# Mutating a nanobody against a MoaD/ThiS family protein

The target, a MoaD/ThiS family protein from an unclassified Flammeovirga (possibly one domain of it): MKILLFGITKDIIGSSTLDFSIDQTDLTSESLLGILKEKYPELSKLRSIALAVNGEHANGTEVISDRDEVALIPPMSGG

The starting nanobody (VHH): QVQLQESGGGLVQAGGSLRLSCAASGTTFSIFLMGWYRQAPGKEREFVATILLLGTTRYADSVKGRFTISRDNAKNTVYLQMNSLKPEDTAVYYCAVKTAFDGGGYYWGQGTQVTVSS

A model of the two together, with the target as the first chain:
């Protein structure tokens, strides 16, 4: 699957998208965010960071599939 | 601040077609979700269609097979092709977008009137 990256997260990761292979049964949005923070520790330094799944901010319980559009939502800068 | 400009509304006979456009400006962030909602007089605003950045679409049951949503990411513009229009499609159609921000609320257009005569 592709994870869409915006703003500072694009700068941290170095791309507008990140290829991610779902190799876990019942991968949740909470688990995915944890995996990303482990792989890219700079994400943990952000004031806030969240996932969006199919246009909606995730609460952590969403089960993610390869057909979902997933985005990493950076903190809003002042402009 | 996102600005949305709808166009393409008007009066059309039942069975006819219209194409709505909505251009978004005023942001350097990618627009994650673009869509259309509508509101008939005396009714609540209702979902019509959405399209996500990679092209995933969703439609209200009442418009499936008749309406097609599309987007041009280079122009930050969303389109709604409305075919086989019925009088019950008469409403003000609102463009809606979400940007890729923490806080994730919708930005709304001012609306464009669609009137379908019998």
């Amino acid at each position: 699957m592709k994870i869409l990256l915006f703003g500072i997260t694009k700068d941290i990761i170095g791309s507008s998208t990140l290829d991610f292979s779902i190799d876990q049964t019942d991968l949740t949005s909470e688990s995915l965010l944890g995996i990303l923070k482990e792989k890219y520790p700079e994400l943990s330094k952000l004031r806030s960071i969240a996932l969006a799944v199919n246009g909606e901010h995730a609460n952590g319980t969403e089960v993610i599939s390869d057909r979902d559009e997933v985005a990493l939502i950076p903190p809003m800068s002042g402009g | 601040q996102v600005q949305l400009q709808e166009s393409g509304g008007g009066l059309v006979q039942a069975g006819g077609s219209l194409r709505l456009s909505c251009a978004a400006s005023g942001t350097t962030f990618s627009i994650f979700l673009m869509g259309w909602y509508r509101q008939a007089p005396g009714k609540e605003r209702e979902f019509v269609a959405t399209i996500l950045l990679l092209g995933t679409t969703r439609y209200a049951d009442s418009v499936k097979g008749r309406f097609t949503i599309s987007r041009d990411n280079a122009k930050n513009t969303v389109y709604l092709q409305m075919n086989s229009l019925k009088p019950e499609d008469t409403a003000v159609y609102y463009c809606a977008v979400k940007t890729a921000f923490d806080g994730g609320g919708y930005y709304w257009g001012q609306g464009t009137q669609v009137t379908v005569s019998s």

All structures and binding effects here are model predictions, not experimental observations. Numbering runs sequentially along each chain, without an antibody scheme.

The site combines nonpolar target residues, including Leu4, Phe6, Ala71 and Met76, with the acidic Glu56 and Glu69. At the start, the binder's CDR1 and CDR2 cover Leu4 and Phe6, CDR2 hydrogen-bonds to Glu69, and CDR3 reaches Glu56 and the Pro74–Met76 loop. Each step mutates the template, meaning the best design so far.

## Step 1: Tyr106→Leu

Tyr106→Leu is expected to leave binding about as it is. The CDR3 tyrosine only grazes target Glu56, so there may be little to lose, although the variant cannot be placed reliably. The template stays.

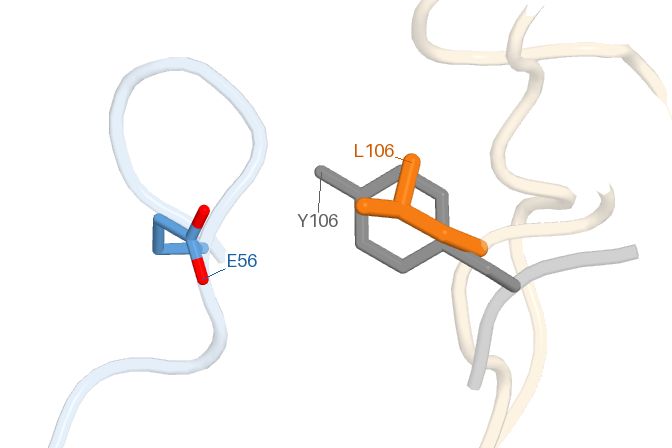
Tyr106→Leu near target Glu56, with the old side chain gray, the new one orange and the target blue. The close-ups each come from a single predicted structure, whose polar contacts are dashed; the text counts only contacts that most of the models share.

## Step 2: Gly55→His

If Gly55→His is introduced, the predicted verdict is essentially no change. This CDR2 glycine hydrogen-bonds to target Glu69 through its backbone. Histidine could in principle do the same, but its placement is uncertain. The template keeps glycine.

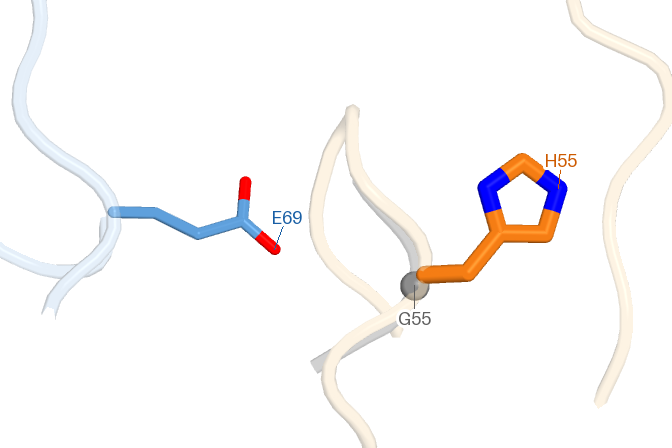
Binder Gly55→His beside target Glu69.

## Step 3: Phe101→Gly

Our calculations indicate that Phe101→Gly disfavors complex formation. The CDR3 ring rests on target Met76, and the variant has no dependable pose. Glycine probably gives up that contact with nothing in this template to compensate. The mutation is dropped.

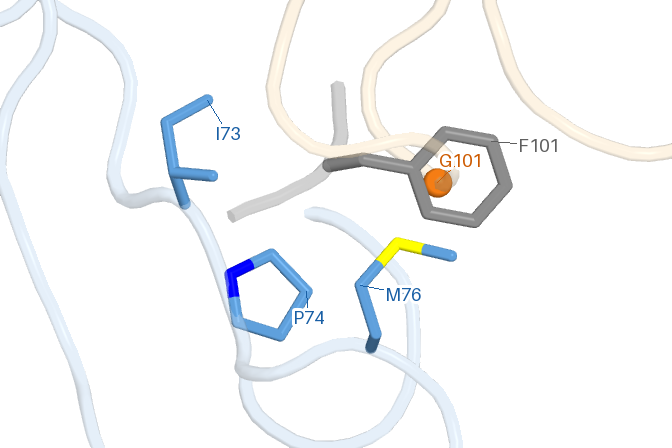
Phe101→Gly with target Ile73, Pro74 and Met76.

## Step 4: Phe32→Ser/Leu52→His/Lys98→Asn/Asp102→Phe

Phe32→Ser/Leu52→His/Lys98→Asn/Asp102→Phe is expected to weaken binding. In the template, Phe32 covers target Leu4, Ala52, Gly55 and Ala71, and Leu52 lies against target Asn54 and Glu69. Lys98 forms a salt bridge with target Glu56, while Asp102 hydrogen-bonds to target Ser48 and Pro74. Packing and polar contacts are thus at risk together, and the new arrangement is unresolved. None of the four is kept.

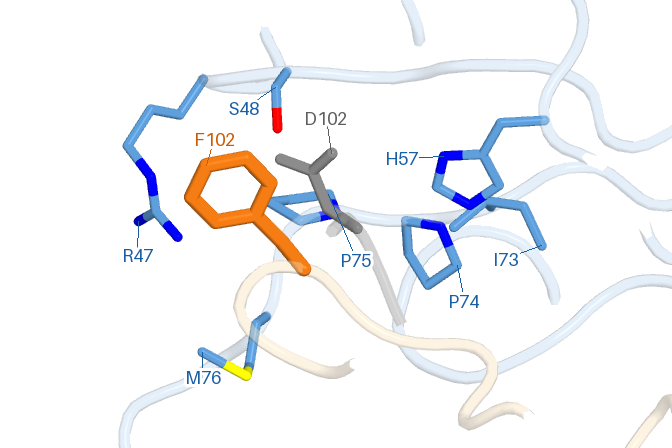
Asp102→Phe overlaid on the template pose, near target Ser48, Pro74 and Pro75.

## Step 5: Leu53→Trp

With Leu53→Trp, the predicted verdict is little change. Tryptophan retains this CDR2 position's contact with target Leu4 and its backbone bond to Glu69, but loses Phe6. Binder Asp102 also leaves target Pro75. The larger ring seems to offer no net benefit, and leucine stays.

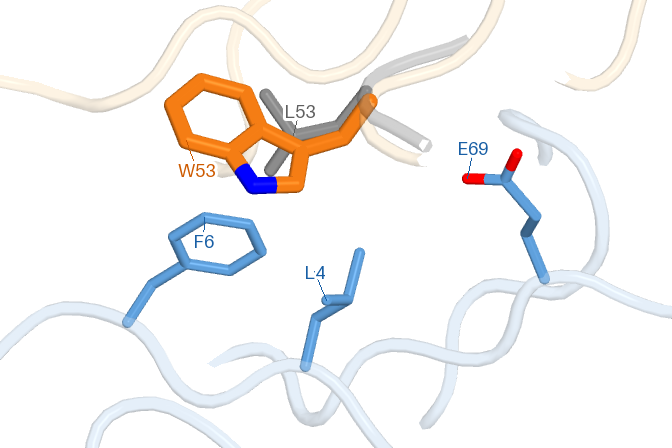
Leu53→Trp with target Leu4, Phe6 and Glu69.

## Step 6: Leu54→Val

Our calculations indicate that Leu54→Val disfavors binding. The CDR2 leucine touches target Leu4 and Glu69, and its backbone bonds to the latter. No reliable pose emerges for valine, which is shorter and β-branched and may reach Leu4 poorly or strain the loop. The template is unchanged.

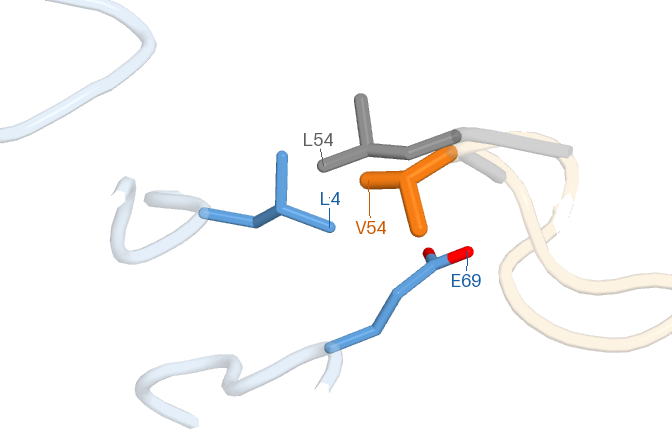
Leu54→Val overlaid on the template pose, with target Leu4 and Glu69.

## Step 7: Leu52→His/Phe101→Ile

Leu52→His/Phe101→Ile is expected to weaken binding. A more polar ring replaces the leucine against target Asn54 and Glu69, and a branched chain replaces the ring on target Met76. Either could fit poorly, and the uncertain structure cannot separate them. Both are discarded.

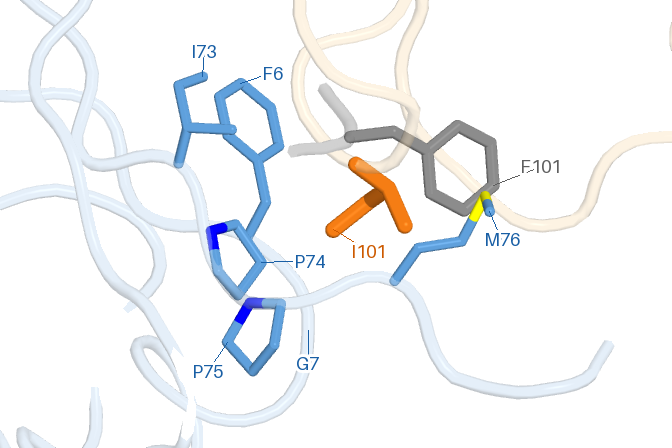
Phe101→Ile overlaid on the template pose, near target Phe6, Pro74 and Met76.

## Step 8: Ser30→Asp/Leu53→Asn/Phe101→Gly/Gly104→Leu

If Ser30→Asp/Leu53→Asn/Phe101→Gly/Gly104→Leu is introduced, the predicted verdict is improvement. In CDR1, Asp30 keeps serine's contact with target Phe6 and adds a salt bridge to Lys10 on the target helix. In CDR3, Leu104 settles against target Glu56, His57 and Ile73, where glycine had no lasting contact. Asn53 preserves leucine's contacts, and binder Phe32 gains target Phe6 and Glu69.

In exchange, Gly101 gives up target Met76, and binder Asp102 loses its hold on target Ser48, Pro74 and Pro75. The new charge pair and packing plausibly outweigh these losses, though no single mutation can be credited. This variant becomes the template.

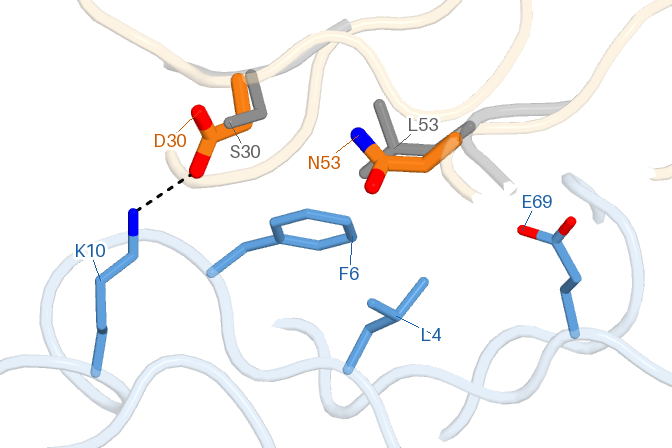
Leu53→Asn and Ser30→Asp with target Leu4, Phe6, Lys10 and Glu69.

## Step 9: Asp102→Gly

Our calculations indicate that Asp102→Gly strongly disfavors complex formation. Asp102 now only brushes target Met76, so its contacts do not explain the loss, and the variant has no trustworthy pose. Three consecutive glycines at 101–103 may leave this version of CDR3 too flexible. The template stays.

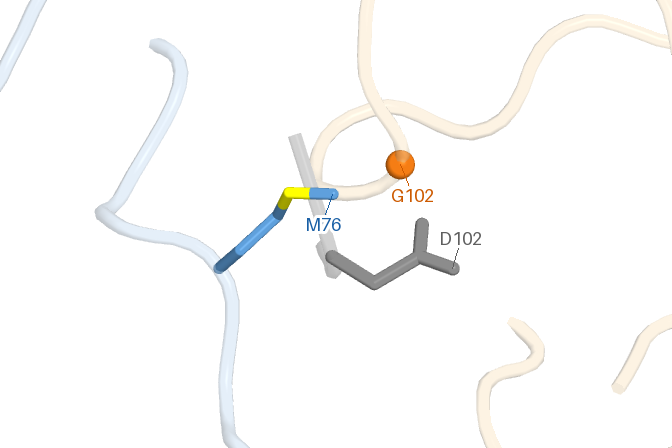
Asp102→Gly near target Met76.

## Step 10: Asp102→Gly/Gly105→Ile

Asp102→Gly/Gly105→Ile is expected to improve binding. Gly102 skims target Pro74, Pro75 and Met76, and Ile105 lightly touches Met76 from a previously unengaged position. Binder Gly103 gains a backbone-to-backbone hydrogen bond with target Pro74.

Only Ile105 distinguishes this variant from the previous one, so it accounts for the reversal. Its β-branched side chain may restrain the glycine-rich loop in a shape that suits the target backbone. Both mutations enter the template.

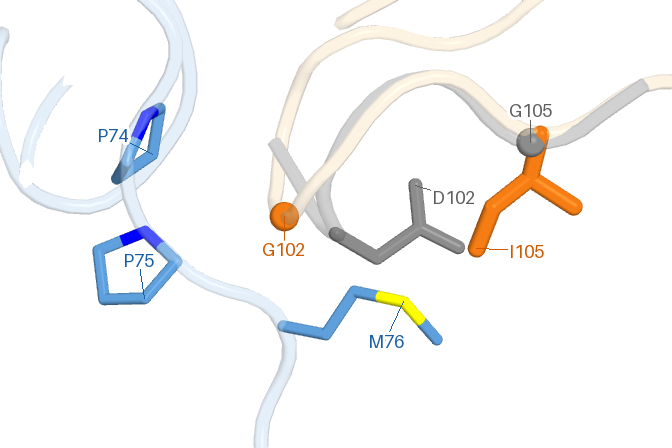
Asp102→Gly and Gly105→Ile with target Pro74, Pro75 and Met76.

## Step 11: Leu104→Ser

With Leu104→Ser, the predicted verdict is severe impairment. Leucine spans target Glu56, His57 and Ile73, a surface that small, polar serine probably cannot cover. The variant's pose is uncertain, but this single change points to Leu104 as an anchor. Leucine stays.

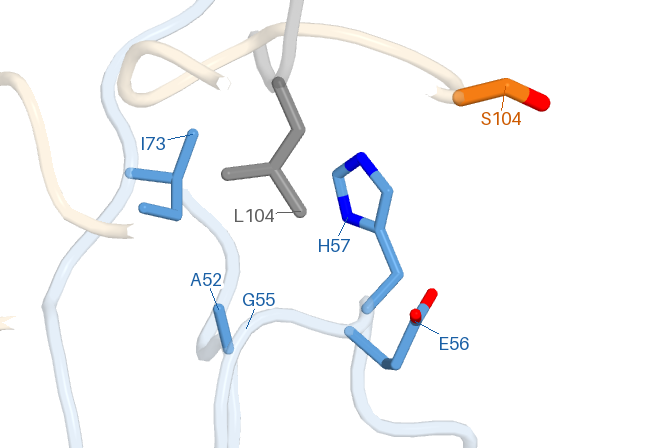
Leu104→Ser overlaid on the template pose, near target Glu56, His57 and Ile73.

## Step 12: Asp30→Ser/Asn53→Leu/Gly102→Tyr/Leu104→Asp

Our calculations indicate that Asp30→Ser/Asn53→Leu/Gly102→Tyr/Leu104→Asp strongly disfavors binding. Serine cannot keep the salt bridge to target Lys10, tyrosine may crowd the target's Pro74–Met76 loop, and Asp104 would bring negative charge near target Glu56. No dependable structure tests these ideas, and the effect of Leu53 beside target Leu4 cannot be separated. The set is dropped.

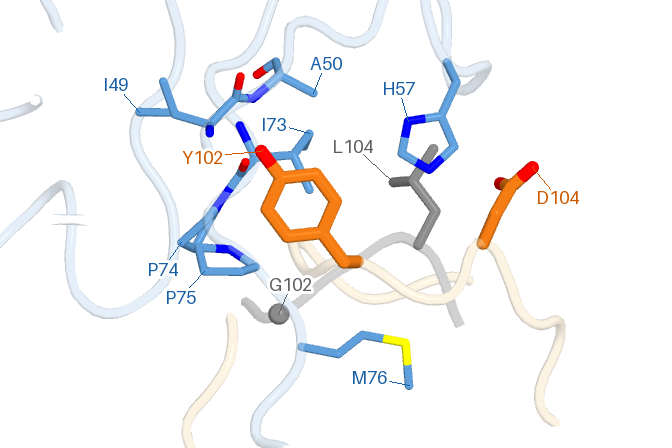
Gly102→Tyr and Leu104→Asp overlaid on the template pose, near target His57, Ile73, Pro74 and Met76.

## Step 13: Asn53→Leu

Asn53→Leu is expected to improve binding. In the current template, asparagine touches target Leu4 but no longer Phe6. Leucine reaches both and keeps the backbone bond to target Glu69, although binder Phe32 loses target Ala52. A nonpolar chain likely suits this patch better than an amide, which shows how a favorable group of mutations can include one worth reversing. Leu53 returns to the template.

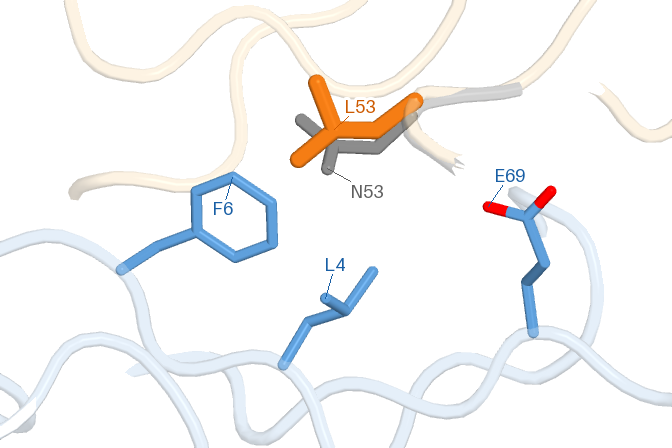
Asn53→Leu with target Leu4, Phe6 and Glu69.

## Step 14: Leu54→Tyr/Ala100→Phe/Gly101→Met/Gly102→Leu

If Leu54→Tyr/Ala100→Phe/Gly101→Met/Gly102→Leu is introduced, the predicted verdict is a large loss of binding. Leu54 already fits against target Leu4 and Glu69, Ala100 meets target Phe6, and both glycines skim the surface around target Pro74. Every replacement is larger, so crowding is plausible, though the complex is unresolved. The template stays.

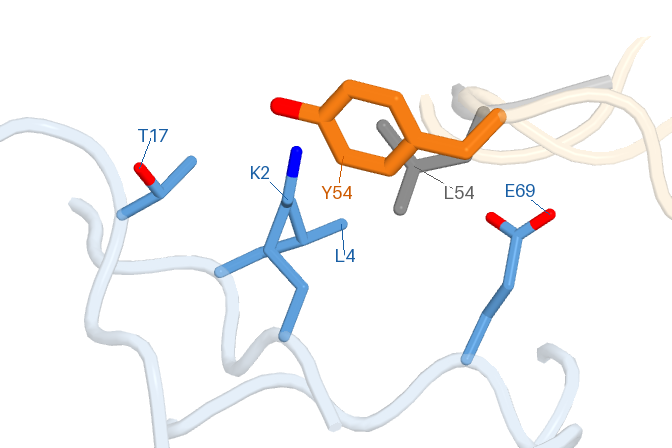
Leu54→Tyr with target Lys2, Leu4, Thr17 and Glu69.

## Step 15: Asp30→Val/Lys98→Arg/Gly101→Phe/Gly102→Thr

Our calculations indicate that Asp30→Val/Lys98→Arg/Gly101→Phe/Gly102→Thr strongly disfavors complex formation. Valine can reproduce neither aspartate's salt bridge to target Lys10 nor its hydrogen bond to the Gly7 backbone. Arginine keeps the charge facing target Glu56 but alters its geometry, and both glycines gain bulk close to the target. Without a reliable pose, the cause remains open. Nothing is carried forward.

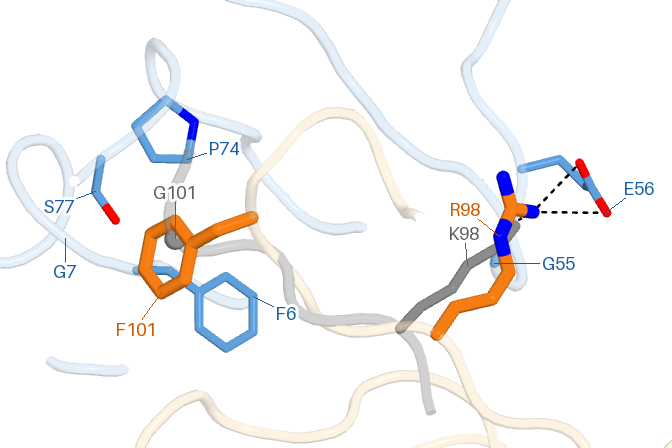
Gly101→Phe and Lys98→Arg near target Phe6, Gly55, Glu56 and Pro74.

## Step 16: Phe29→Tyr/Asp30→Val/Leu52→His/Thr56→His

Phe29→Tyr/Asp30→Val/Leu52→His/Thr56→His is expected to weaken binding greatly. Phe29 only grazes target Lys10, whereas Asp30 pairs with its charge. Leu52 and Thr56 both lie against target Glu69, with threonine hydrogen-bonding through side chain and backbone. The variant cannot be placed with confidence, but the lost charge and two bulky rings near Glu69 could each contribute. The template is unchanged.

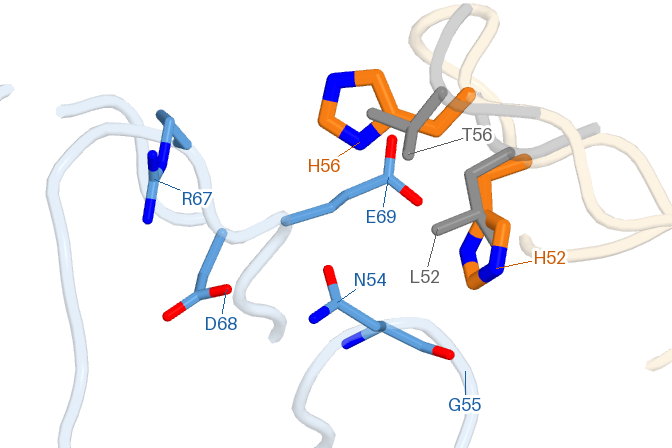
Leu52→His and Thr56→His near target Asn54, Arg67 and Glu69.

## Step 17: Tyr106→Leu

With Tyr106→Leu on the current template, the predicted verdict is improvement. Neither residue holds a steady contact with the target, so contacts do not explain the gain. The same mutation is neutral in step 1, suggesting an indirect effect that depends on the remodeled CDR3. Leu106 joins the template.

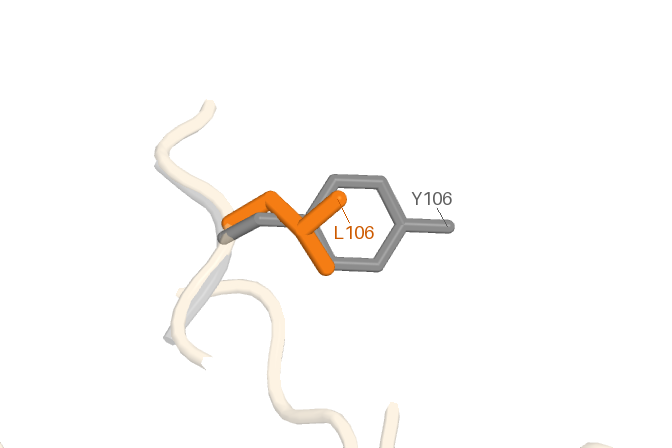
Tyr106→Leu, with no target residue close enough to draw.

## Step 18: Leu52→Gly/Gly101→Phe

Our calculations indicate that Leu52→Gly/Gly101→Phe strongly disfavors binding. Gly52 loses target Asn54 and scarcely reaches Glu69. Phe101 finds no stable partner where glycine brushed target Phe6, Gly7, Ile8 and Pro74, and binder Ile105 loses its packing against target Met76. New contacts from binder Leu33 to target Gly55 and binder Arg58 to target Asn54 apparently fail to compensate. Both mutations are discarded.

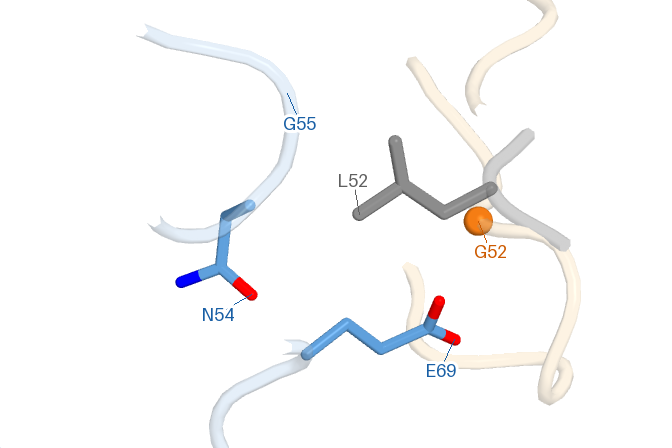
Leu52→Gly with target Asn54, Gly55 and Glu69.

## The resulting design

The best design is the template from step 17: QVQLQESGGGLVQAGGSLRLSCAASGTTFDIFLMGWYRQAPGKEREFVATILLLGTTRYADSVKGRFTISRDNAKNTVYLQMNSLKPEDTAVYYCAVKTAGGGLILYWGQGTQVTVSS

It carries Ser30→Asp/Phe101→Gly/Asp102→Gly/Gly104→Leu/Gly105→Ile/Tyr106→Leu. It is predicted to bind far better than the starting nanobody, and its interface is modeled with confidence.

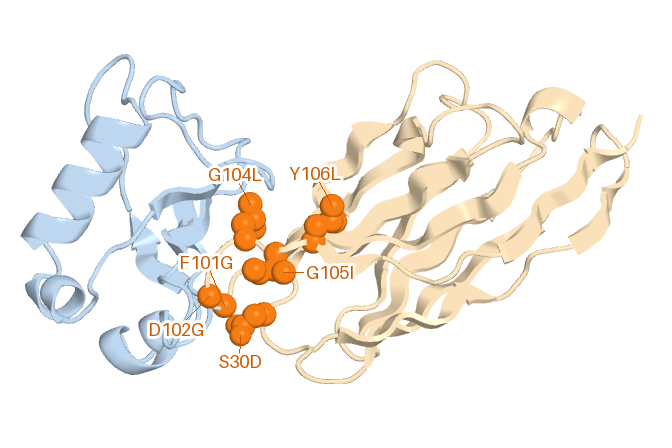
The whole final complex, with the target pale blue, the binder pale orange and side chains that differ from the start as orange spheres.

## What this target wants from a binder

The predictions favor nonpolar cover over target Leu4 and Phe6, supplied by binder Phe32, Leu53, Leu54 and Ala100. Shape appears to matter: at 53, leucine outperforms asparagine and tryptophan adds nothing, while at 54 even valine falls short. Leu104 provides another anchor against target Glu56, His57 and Ile73.

Around this packing, the favored design matches charges, with binder Asp30 facing target Lys10 and binder Lys98 facing target Glu56. Target Glu69 is held by the backbone of binder residues 53–56, the Thr56 hydroxyl and the neighboring Leu52.

In CDR3, the predictions favor glycines at 101 and 102 when accompanied by Leu104 and Ile105. In that setting, Gly103 bonds to the target Pro74 backbone, Ile105 rests on target Met76, and Leu106 helps without steady contact.

They argue against small or acidic residues at 104, and against introducing either glycine without its supporting changes. Variants that put bulk back at 101 or 102, remove Asp30 or replace Leu52 also fare poorly, although that evidence comes only from combined mutations.